# Mutating an antibody Fv against a DUF3764 domain-containing protein

The target, a DUF3764 domain-containing protein or one domain of it: MAVTFVVNYEVKDFNIWKERFESNSENRDKAGIKATPYREIQDSNKVYVIGQAPSVEILQGMFGNPKFVELMKQAGVISEPNVVLLQNS

The starting Fv: VH: QVQLVQSGAEVKETGESLNISCKVSGNSSTLYFISWVRQMPGNGLEWMGRIFPELDSINYRPSFQGHVTISADKSTSTAYLQWRSLKASDTAMYYCARRPLGTSVGSDDDGLREIWGQGTMVTVSS VL: EIVMTQSPLTLPVTPGAPASISCRSSQSIVDPFDNLLLDWYLQKPGQSPQLLIYLASNRASGVPDRFSGSGSGTDFTLKISRVEAEDVGVYYCMQSARGIDFGQGTRLEIK

The predicted pose of the binder on its target:
Amino acid sequence: MAVTFVVNYEVKDFNIWKERFESNSENRDKAGIKATPYREIQDSNKVYVIGQAPSVEILQGMFGNPKFVELMKQAGVISEPNVVLLQNS
Amino acid sequence: QVQLVQSGAEVKETGESLNISCKVSGNSSTLYFISWVRQMPGNGLEWMGRIFPELDSINYRPSFQGHVTISADKSTSTAYLQWRSLKASDTAMYYCARRPLGTSVGSDDDGLREIWGQGTMVTVSS
Amino acid sequence: EIVMTQSPLTLPVTPGAPASISCRSSQSIVDPFDNLLLDWYLQKPGQSPQLLIYLASNRASGVPDRFSGSGSGTDFTLKISRVEAEDVGVYYCMQSARGIDFGQGTRLEIK
């Protein structure tokens, strides 16, 4: 079952984070994940990623991968990600 | 700290129904999988199925589909394994296990934390 | 369903010696991220199973670094560099790429 997700967290530097996010696009494409990055208008380093995945198992394959966790740390993620799953109303 | 507490041992007869439970305590996350695993006396582990409670998404091992029902109640953080009609071959230890959707990023924990319940022994006599 | 075959089924080991357990899957167990969906579990006597290794080579939280996993394709190995008395129990591999299947178990014993 396809899922819509929102992930938000704080980063040290949005521009550095965004470069790392864009560099990971091929891996998302292979998994069928579509994701768009946003930041809060308040000119903060609070990032929101809104996207879709084919299933929660696909999300588990990404979020449970130690390599992905390390990439997030290297991209400057400094808070525990908050994940919300959504469905159409 | 997360814990899984399973309901107590059961002694039943063939044809009876049974509902055993697995309560997740000490956890505020709703994004995790609960699996049920059977271990028949003297045998290895057998995965029966799992549920992702947030979405009520259930996957069964084919050999168990139709024989058992897996469910969860999000309001009580409890997963269930249910039989409508027990067989003598259902005599086994039953474990539940919780695996979070992902590993933590912002903590000193650097590995996946999967937690298992203590097991529920089910004995079915004919 | 994927057949998971472990060898040996019983492994007696001298304390302090290394140990190696093999697991073979009947078909490839890879996800779209190229993760190898092979986990290792230990069930100590009288206890619930515990996760040791996930995605073929990553130690679960709290697992000592004397445990390591490796593999590719359909062949996987769990290694214990120096066996300790607390390592006694039954080791299972498990695939999760297509449904979920455990191996038949390897009983590690101190001799």

The site is mostly helical, centered on target Val56 to Met72, with Lys30 and Ala31 on one flank and Glu80 to Leu85 on the other. Heavy CDR-H1 and CDR-H2 cover target Val56 and Leu85, CDR-H3 stretches from Leu59 to Glu80, and light CDR-L1 lies between Lys30 and Asn65. Numbering is sequential along each chain. All structures here are modeled, so every effect on binding is a prediction rather than a measurement.

## 1. Heavy F52V

Heavy F52V scores far below the starting design, our initial running best. The CDR-H2 phenylalanine rests on target Val56 and Leu85, and with valine the Fv has no reliable placement. Valine is probably too short to span this hydrophobic patch.

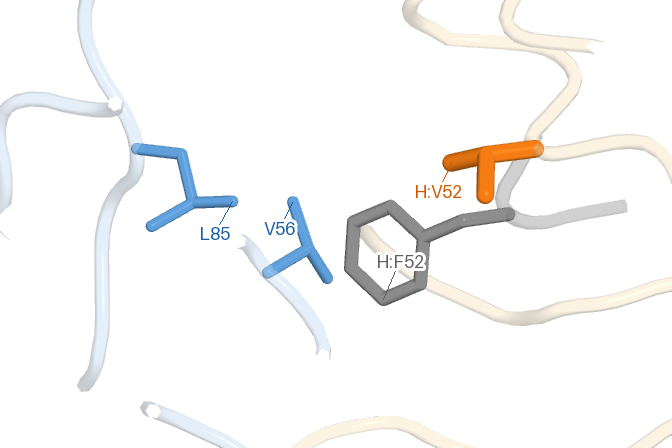
Heavy F52V near target Val56 and Leu85, with the old side chain gray, the new one orange and target residues blue. Each close-up shows one of several predicted models, with close polar atoms joined by dashes; some don't hold up in repeat predictions, and the text doesn't count them.

## 2. Heavy L31F and light N35Q

Together, heavy L31F and light N35Q are predicted to impair binding severely. Heavy Leu31 lies against target Val83 and Leu85, while light Asn35 hydrogen-bonds to target Asn65 and the Gly61 backbone. Both replacements are larger, but the resulting pose is uncertain and neither can be singled out.

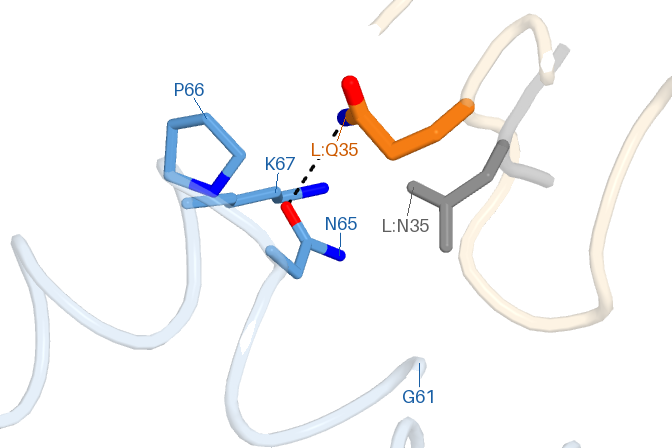
Light N35Q beside target Gly61, Asn65, Pro66 and Lys67.

## 3. Heavy L101I

Predicted affinity is lower with heavy L101I. This CDR-H3 leucine touches target Leu59, Gln60 and Phe63, whereas isoleucine keeps only Gln60. The side chains are isomers, so the position of the branch seems to matter.

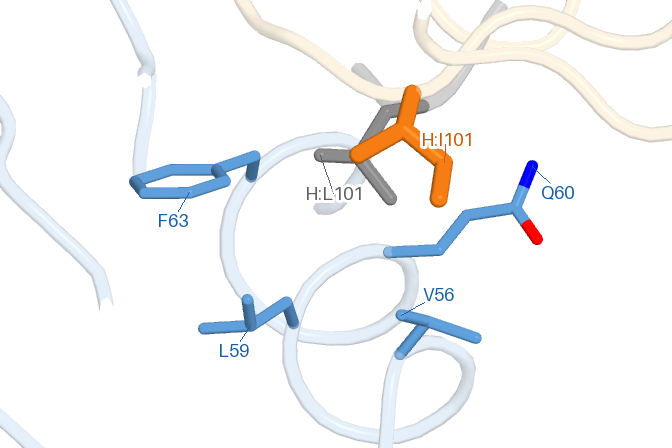
Heavy L101I among target Val56, Leu59, Gln60 and Phe63.

## 4. Light N35D

Light N35D comes out far behind in the prediction, with no dependable pose. Asparagine can donate a hydrogen bond to the target Gly61 backbone and aspartate's side chain cannot, a loss this interface may be unable to absorb.

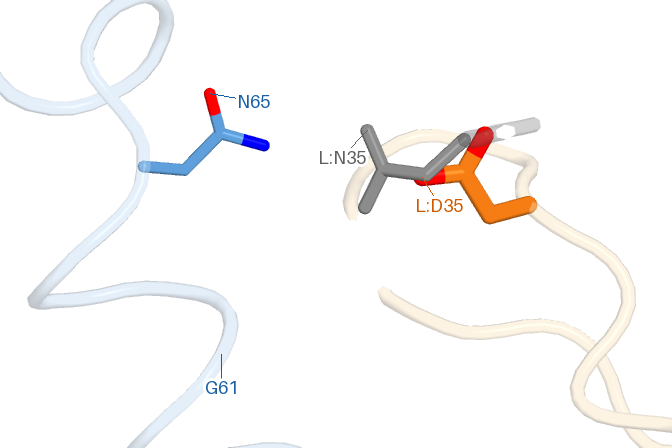
Light N35D with target Gly61 and Asn65.

## 5. Heavy F33M and S104N

Heavy F33M with S104N is predicted to destabilize the complex greatly. Heavy Phe33, in CDR-H1, covers target Val56 and Gln60, and heavy Ser104 hydrogen-bonds to target Glu80. The variant docks unconvincingly, which could reflect losing the ring, the hydroxyl or both.

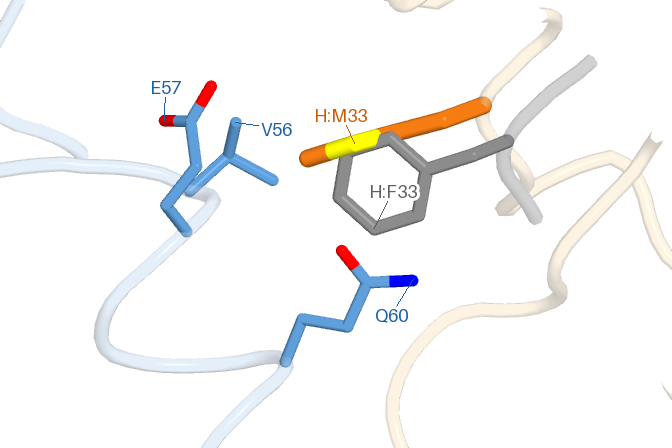
Heavy F33M near target Val56, Glu57 and Gln60.

## 6. Light N35H

Light N35H scores far below the running best and yields no trustworthy complex. Histidine can form hydrogen bonds, but its ring may not reproduce the amide's geometry against target Gly61 and Asn65.

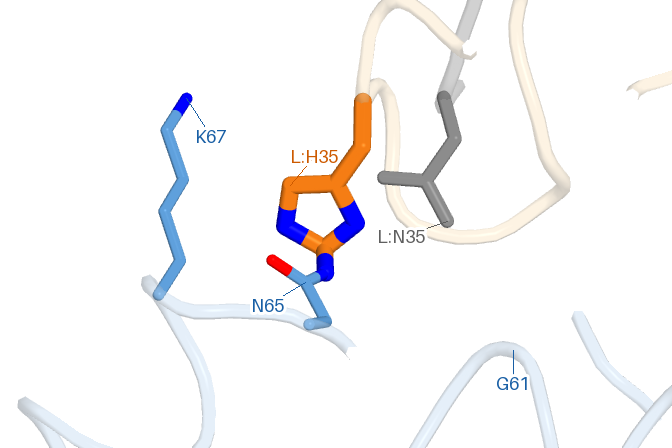
Light N35H beside target Gly61, Asn65 and Lys67.

## 7. Heavy F33H and L101T

With heavy F33H and L101T, predicted affinity is much lower. Both original side chains lean on the target helix around Gln60. More polar replacements plausibly weaken that packing, though the model cannot place them securely.

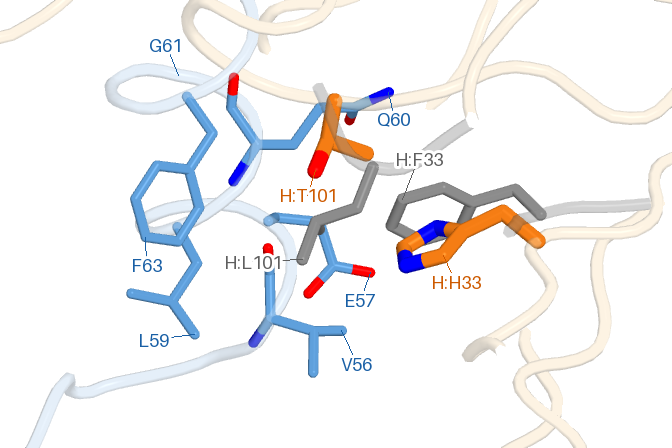
Heavy L101T and F33H laid onto the earlier design's pose, near target Val56, Leu59, Gln60 and Phe63.

## 8. Light D34T

Light D34T is predicted to impair binding sharply. Light Asp34 forms a salt bridge with target Lys30, which neutral threonine cannot replace. The pose becomes uncertain, suggesting that this charge pair helps anchor CDR-L1.

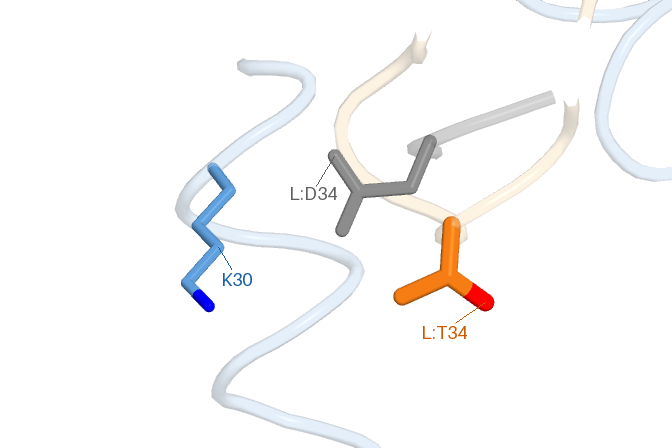
Light D34T with target Lys30.

## 9. Heavy V105A and light P32Y

Heavy V105A plus light P32Y comes out far behind in the prediction. Heavy Val105 contacts target Met72, and light Pro32 sits against target Ala31 and Ile58. Alanine offers less surface and tyrosine adds bulk, but without a settled pose the cause stays open.

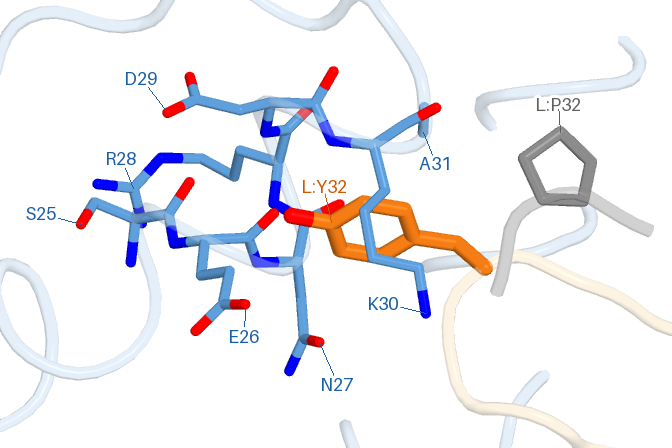
Light P32Y laid onto the earlier design's pose, beside target Ser25 through Ala31.

## 10. Heavy N59S and L101N

Heavy N59S with L101N scores far below the running best, and its placement is unreliable. Heavy Asn59 only grazes target Glu57, so suspicion falls on putting an amide where leucine meets target Leu59 and Phe63, although neither mutation is tested alone.

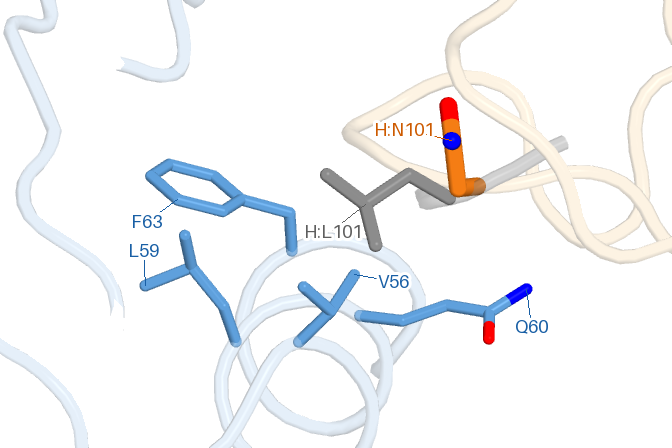
Heavy L101N among target Val56, Leu59, Gln60 and Phe63.

## 11. Heavy F52I and G106A

Predicted affinity is much lower for heavy F52I with G106A. Heavy Ile52 keeps target Val56 but loses Leu85. Heavy Ala106 preserves the backbone hydrogen bond to target Glu80 and adds contact with Ser79. The missing ring is the likelier cause, given trial 1, but is not isolated here.

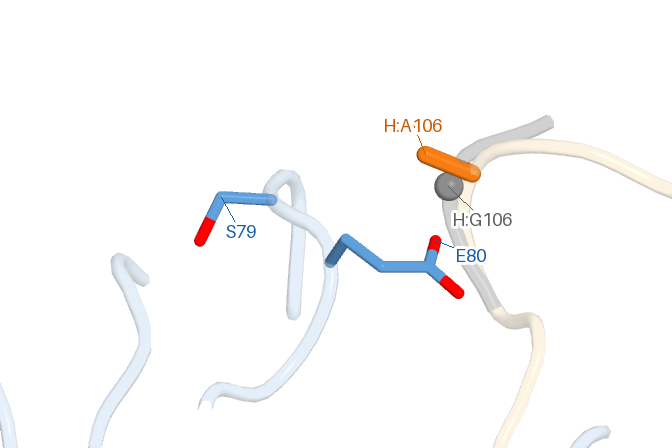
Heavy G106A beside target Ser79 and Glu80.

## 12. Heavy R99E and L101I

Heavy R99E and L101I are predicted to destabilize the complex strongly, leaving no credible pose. L101I is already unfavorable alone, and the charge reversal appears to compound it. Heavy Arg99 merely brushes target Gln60, so direct contacts do not explain the extra cost.

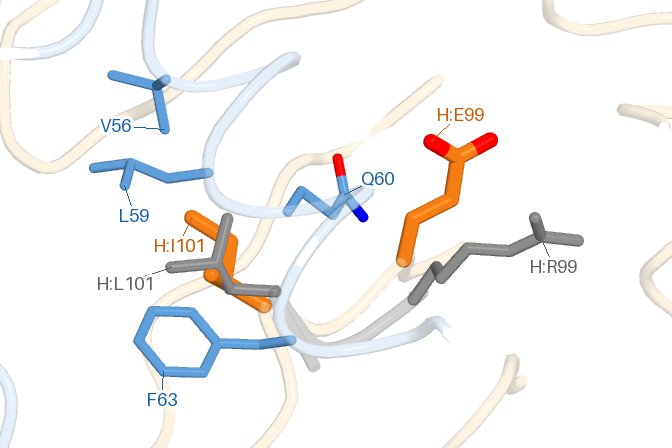
Heavy L101I and R99E with target Val56, Leu59, Gln60 and Phe63.

## 13. Heavy G102D and light N35F

Heavy G102D with light N35F scores far below the running best. Aspartate brings charge to a position skimming target Phe63 and Gly64, while phenylalanine cannot make the side-chain hydrogen bonds of light Asn35. Either could account for the poorly defined complex.

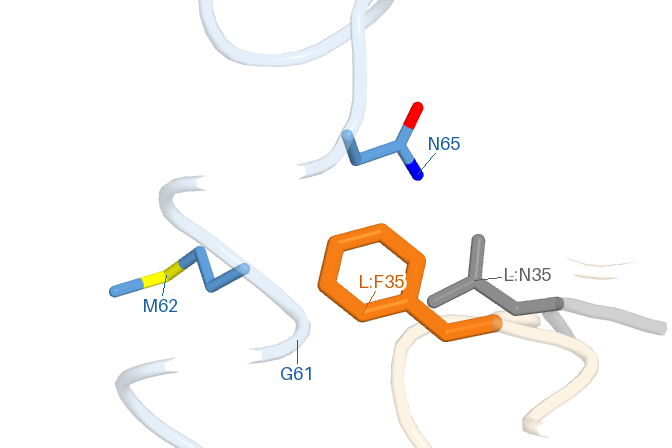
Light N35F near target Gly61, Met62 and Asn65.

## 14. Heavy G102M

Heavy G102M is predicted to improve binding and becomes the running best. Where glycine hardly meets the surface, methionine reaches target Phe63, Met72 and Pro81. Its flexible, nonpolar side chain appears to fill a hydrophobic recess that glycine leaves vacant.

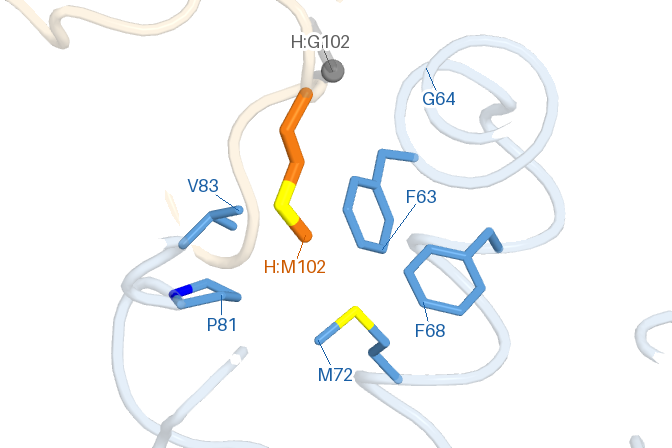
Heavy G102M among target Phe63, Phe68, Met72, Pro81 and Val83.

## 15. Heavy T103I and G106L

Added to G102M, heavy T103I and G106L come out ahead in the prediction, and both are carried forward. Heavy Ile103 gives up threonine's hydrogen bond to the target Gly64 backbone, but keeps the main-chain bond to Phe63 and adds Pro66 to its packing on Gly64 and Val69.

Heavy Gly106 only grazes target Lys73 in the G102M design, whereas leucine lies along Ile78, Ser79 and Glu80, its backbone bonding to Glu80. Heavy Val105 also moves from target Lys73 to Met72. Broader nonpolar contact probably helps, though the credit cannot be divided.

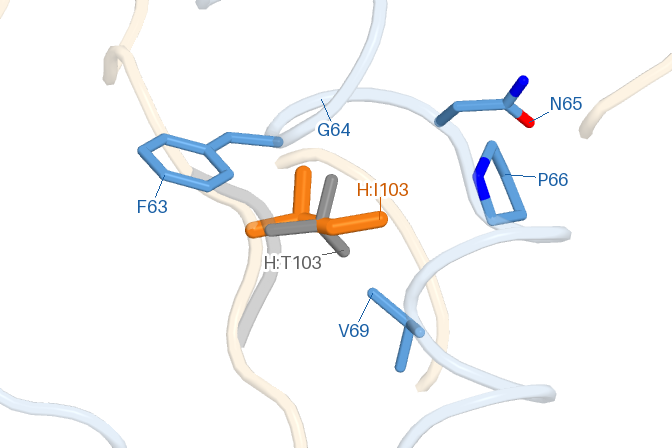
Heavy T103I with target Phe63, Gly64, Pro66 and Val69.

## 16. Heavy F52I and S104I

Heavy F52I with S104I scores far below the new running best, and the pose shifts. Heavy Ile104 trades serine's bond to target Glu80 for the Phe63, Met72 and Pro81 patch, while heavy Met102 moves to target Val56, Leu59 and Gln60. Heavy Ile52 scarcely reaches target Val56, heavy Phe33 loses its packing, and heavy Leu31 leaves target Val83. Competition for one recess may pull CDR-H3 out of register, but F52I could also be responsible.

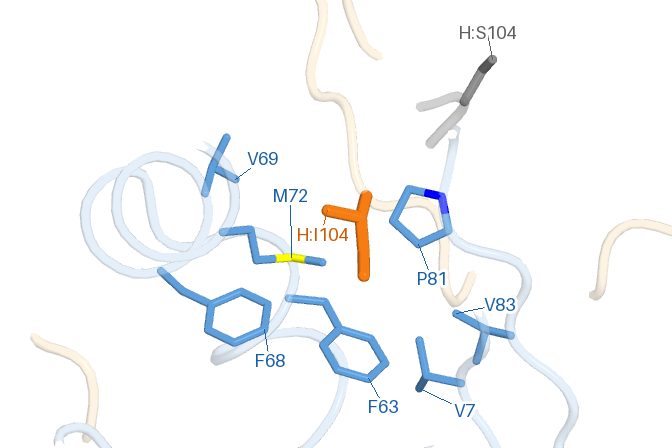
Heavy S104I near target Phe63, Met72 and Pro81, with the old binder laid onto the new pose.

## 17. Heavy L106I

Heavy L106I leaves predicted affinity about the same, so leucine stays. Isoleucine retains the packing on target Ile78, Ser79 and Glu80 and the backbone hydrogen bond. Branching seems to matter less here than at heavy position 101.

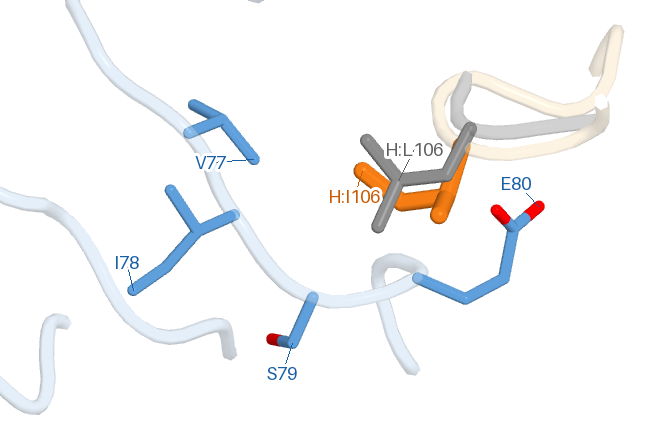
Heavy L106I along target Val77 through Glu80.

## 18. Light N35D

Light N35D now scores about level with the running best and is not kept. Aspartate loses the bond to target Gly61, retains the one to Asn65 and gains a salt bridge with Lys67. Among other shifts, heavy Arg113 bonds to the target Gly64 backbone, while heavy Arg50 loses its salt bridge with target Glu57. The contrast with trial 4 suggests that a better-packed CDR-H3 holds the complex together while polar contacts rearrange.

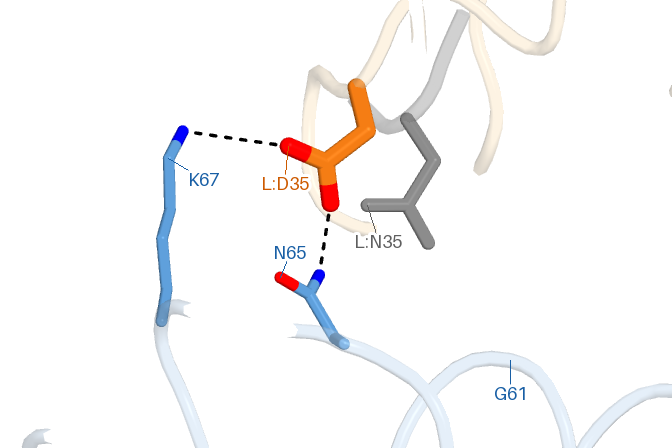
Light N35D beside target Gly61, Asn65 and Lys67.

## The overall best and what the target favors

The best design, from trial 15, carries heavy G102M, T103I and G106L. It scores far above the start, with a confidently predicted interface.

Its sequence: VH: QVQLVQSGAEVKETGESLNISCKVSGNSSTLYFISWVRQMPGNGLEWMGRIFPELDSINYRPSFQGHVTISADKSTSTAYLQWRSLKASDTAMYYCARRPLMISVLSDDDGLREIWGQGTMVTVSS VL: EIVMTQSPLTLPVTPGAPASISCRSSQSIVDPFDNLLLDWYLQKPGQSPQLLIYLASNRASGVPDRFSGSGSGTDFTLKISRVEAEDVGVYYCMQSARGIDFGQGTRLEIK

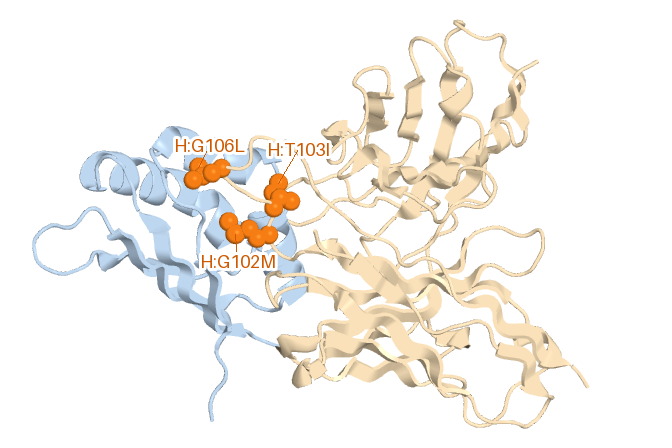
The final complex, with the target pale blue, the binder pale orange and side chains that differ from the start as orange spheres.

The predictions favor a CDR-H3 that lays nonpolar side chains between target Phe63 and Pro81: methionine at heavy 102 and, tested as a pair, isoleucine at 103 with leucine at 106, where isoleucine serves about equally. Heavy Ser104 and the backbones of Val105 and Leu106 supply hydrogen bonds to target Glu80.

Around these, the models favor keeping the ring of heavy Phe52 across target Val56 and Leu85, the shape of heavy Leu101 against target Leu59 and Phe63, and the charge of light Asp34 opposite target Lys30. Asparagine is the safest choice at light 35, with aspartate tolerated only in the improved background. Heavy Leu31 and Phe33 and light Pro32 and Phe33 provide further packing, though their individual contributions are untested.

The changes to avoid, on these predictions, are shrinking heavy Phe52, reshaping heavy Leu101, neutralizing light Asp34 and enlarging light Asn35. Added hydrophobic bulk appears to pay where it reaches unoccupied target surface and leaves the existing anchors in place.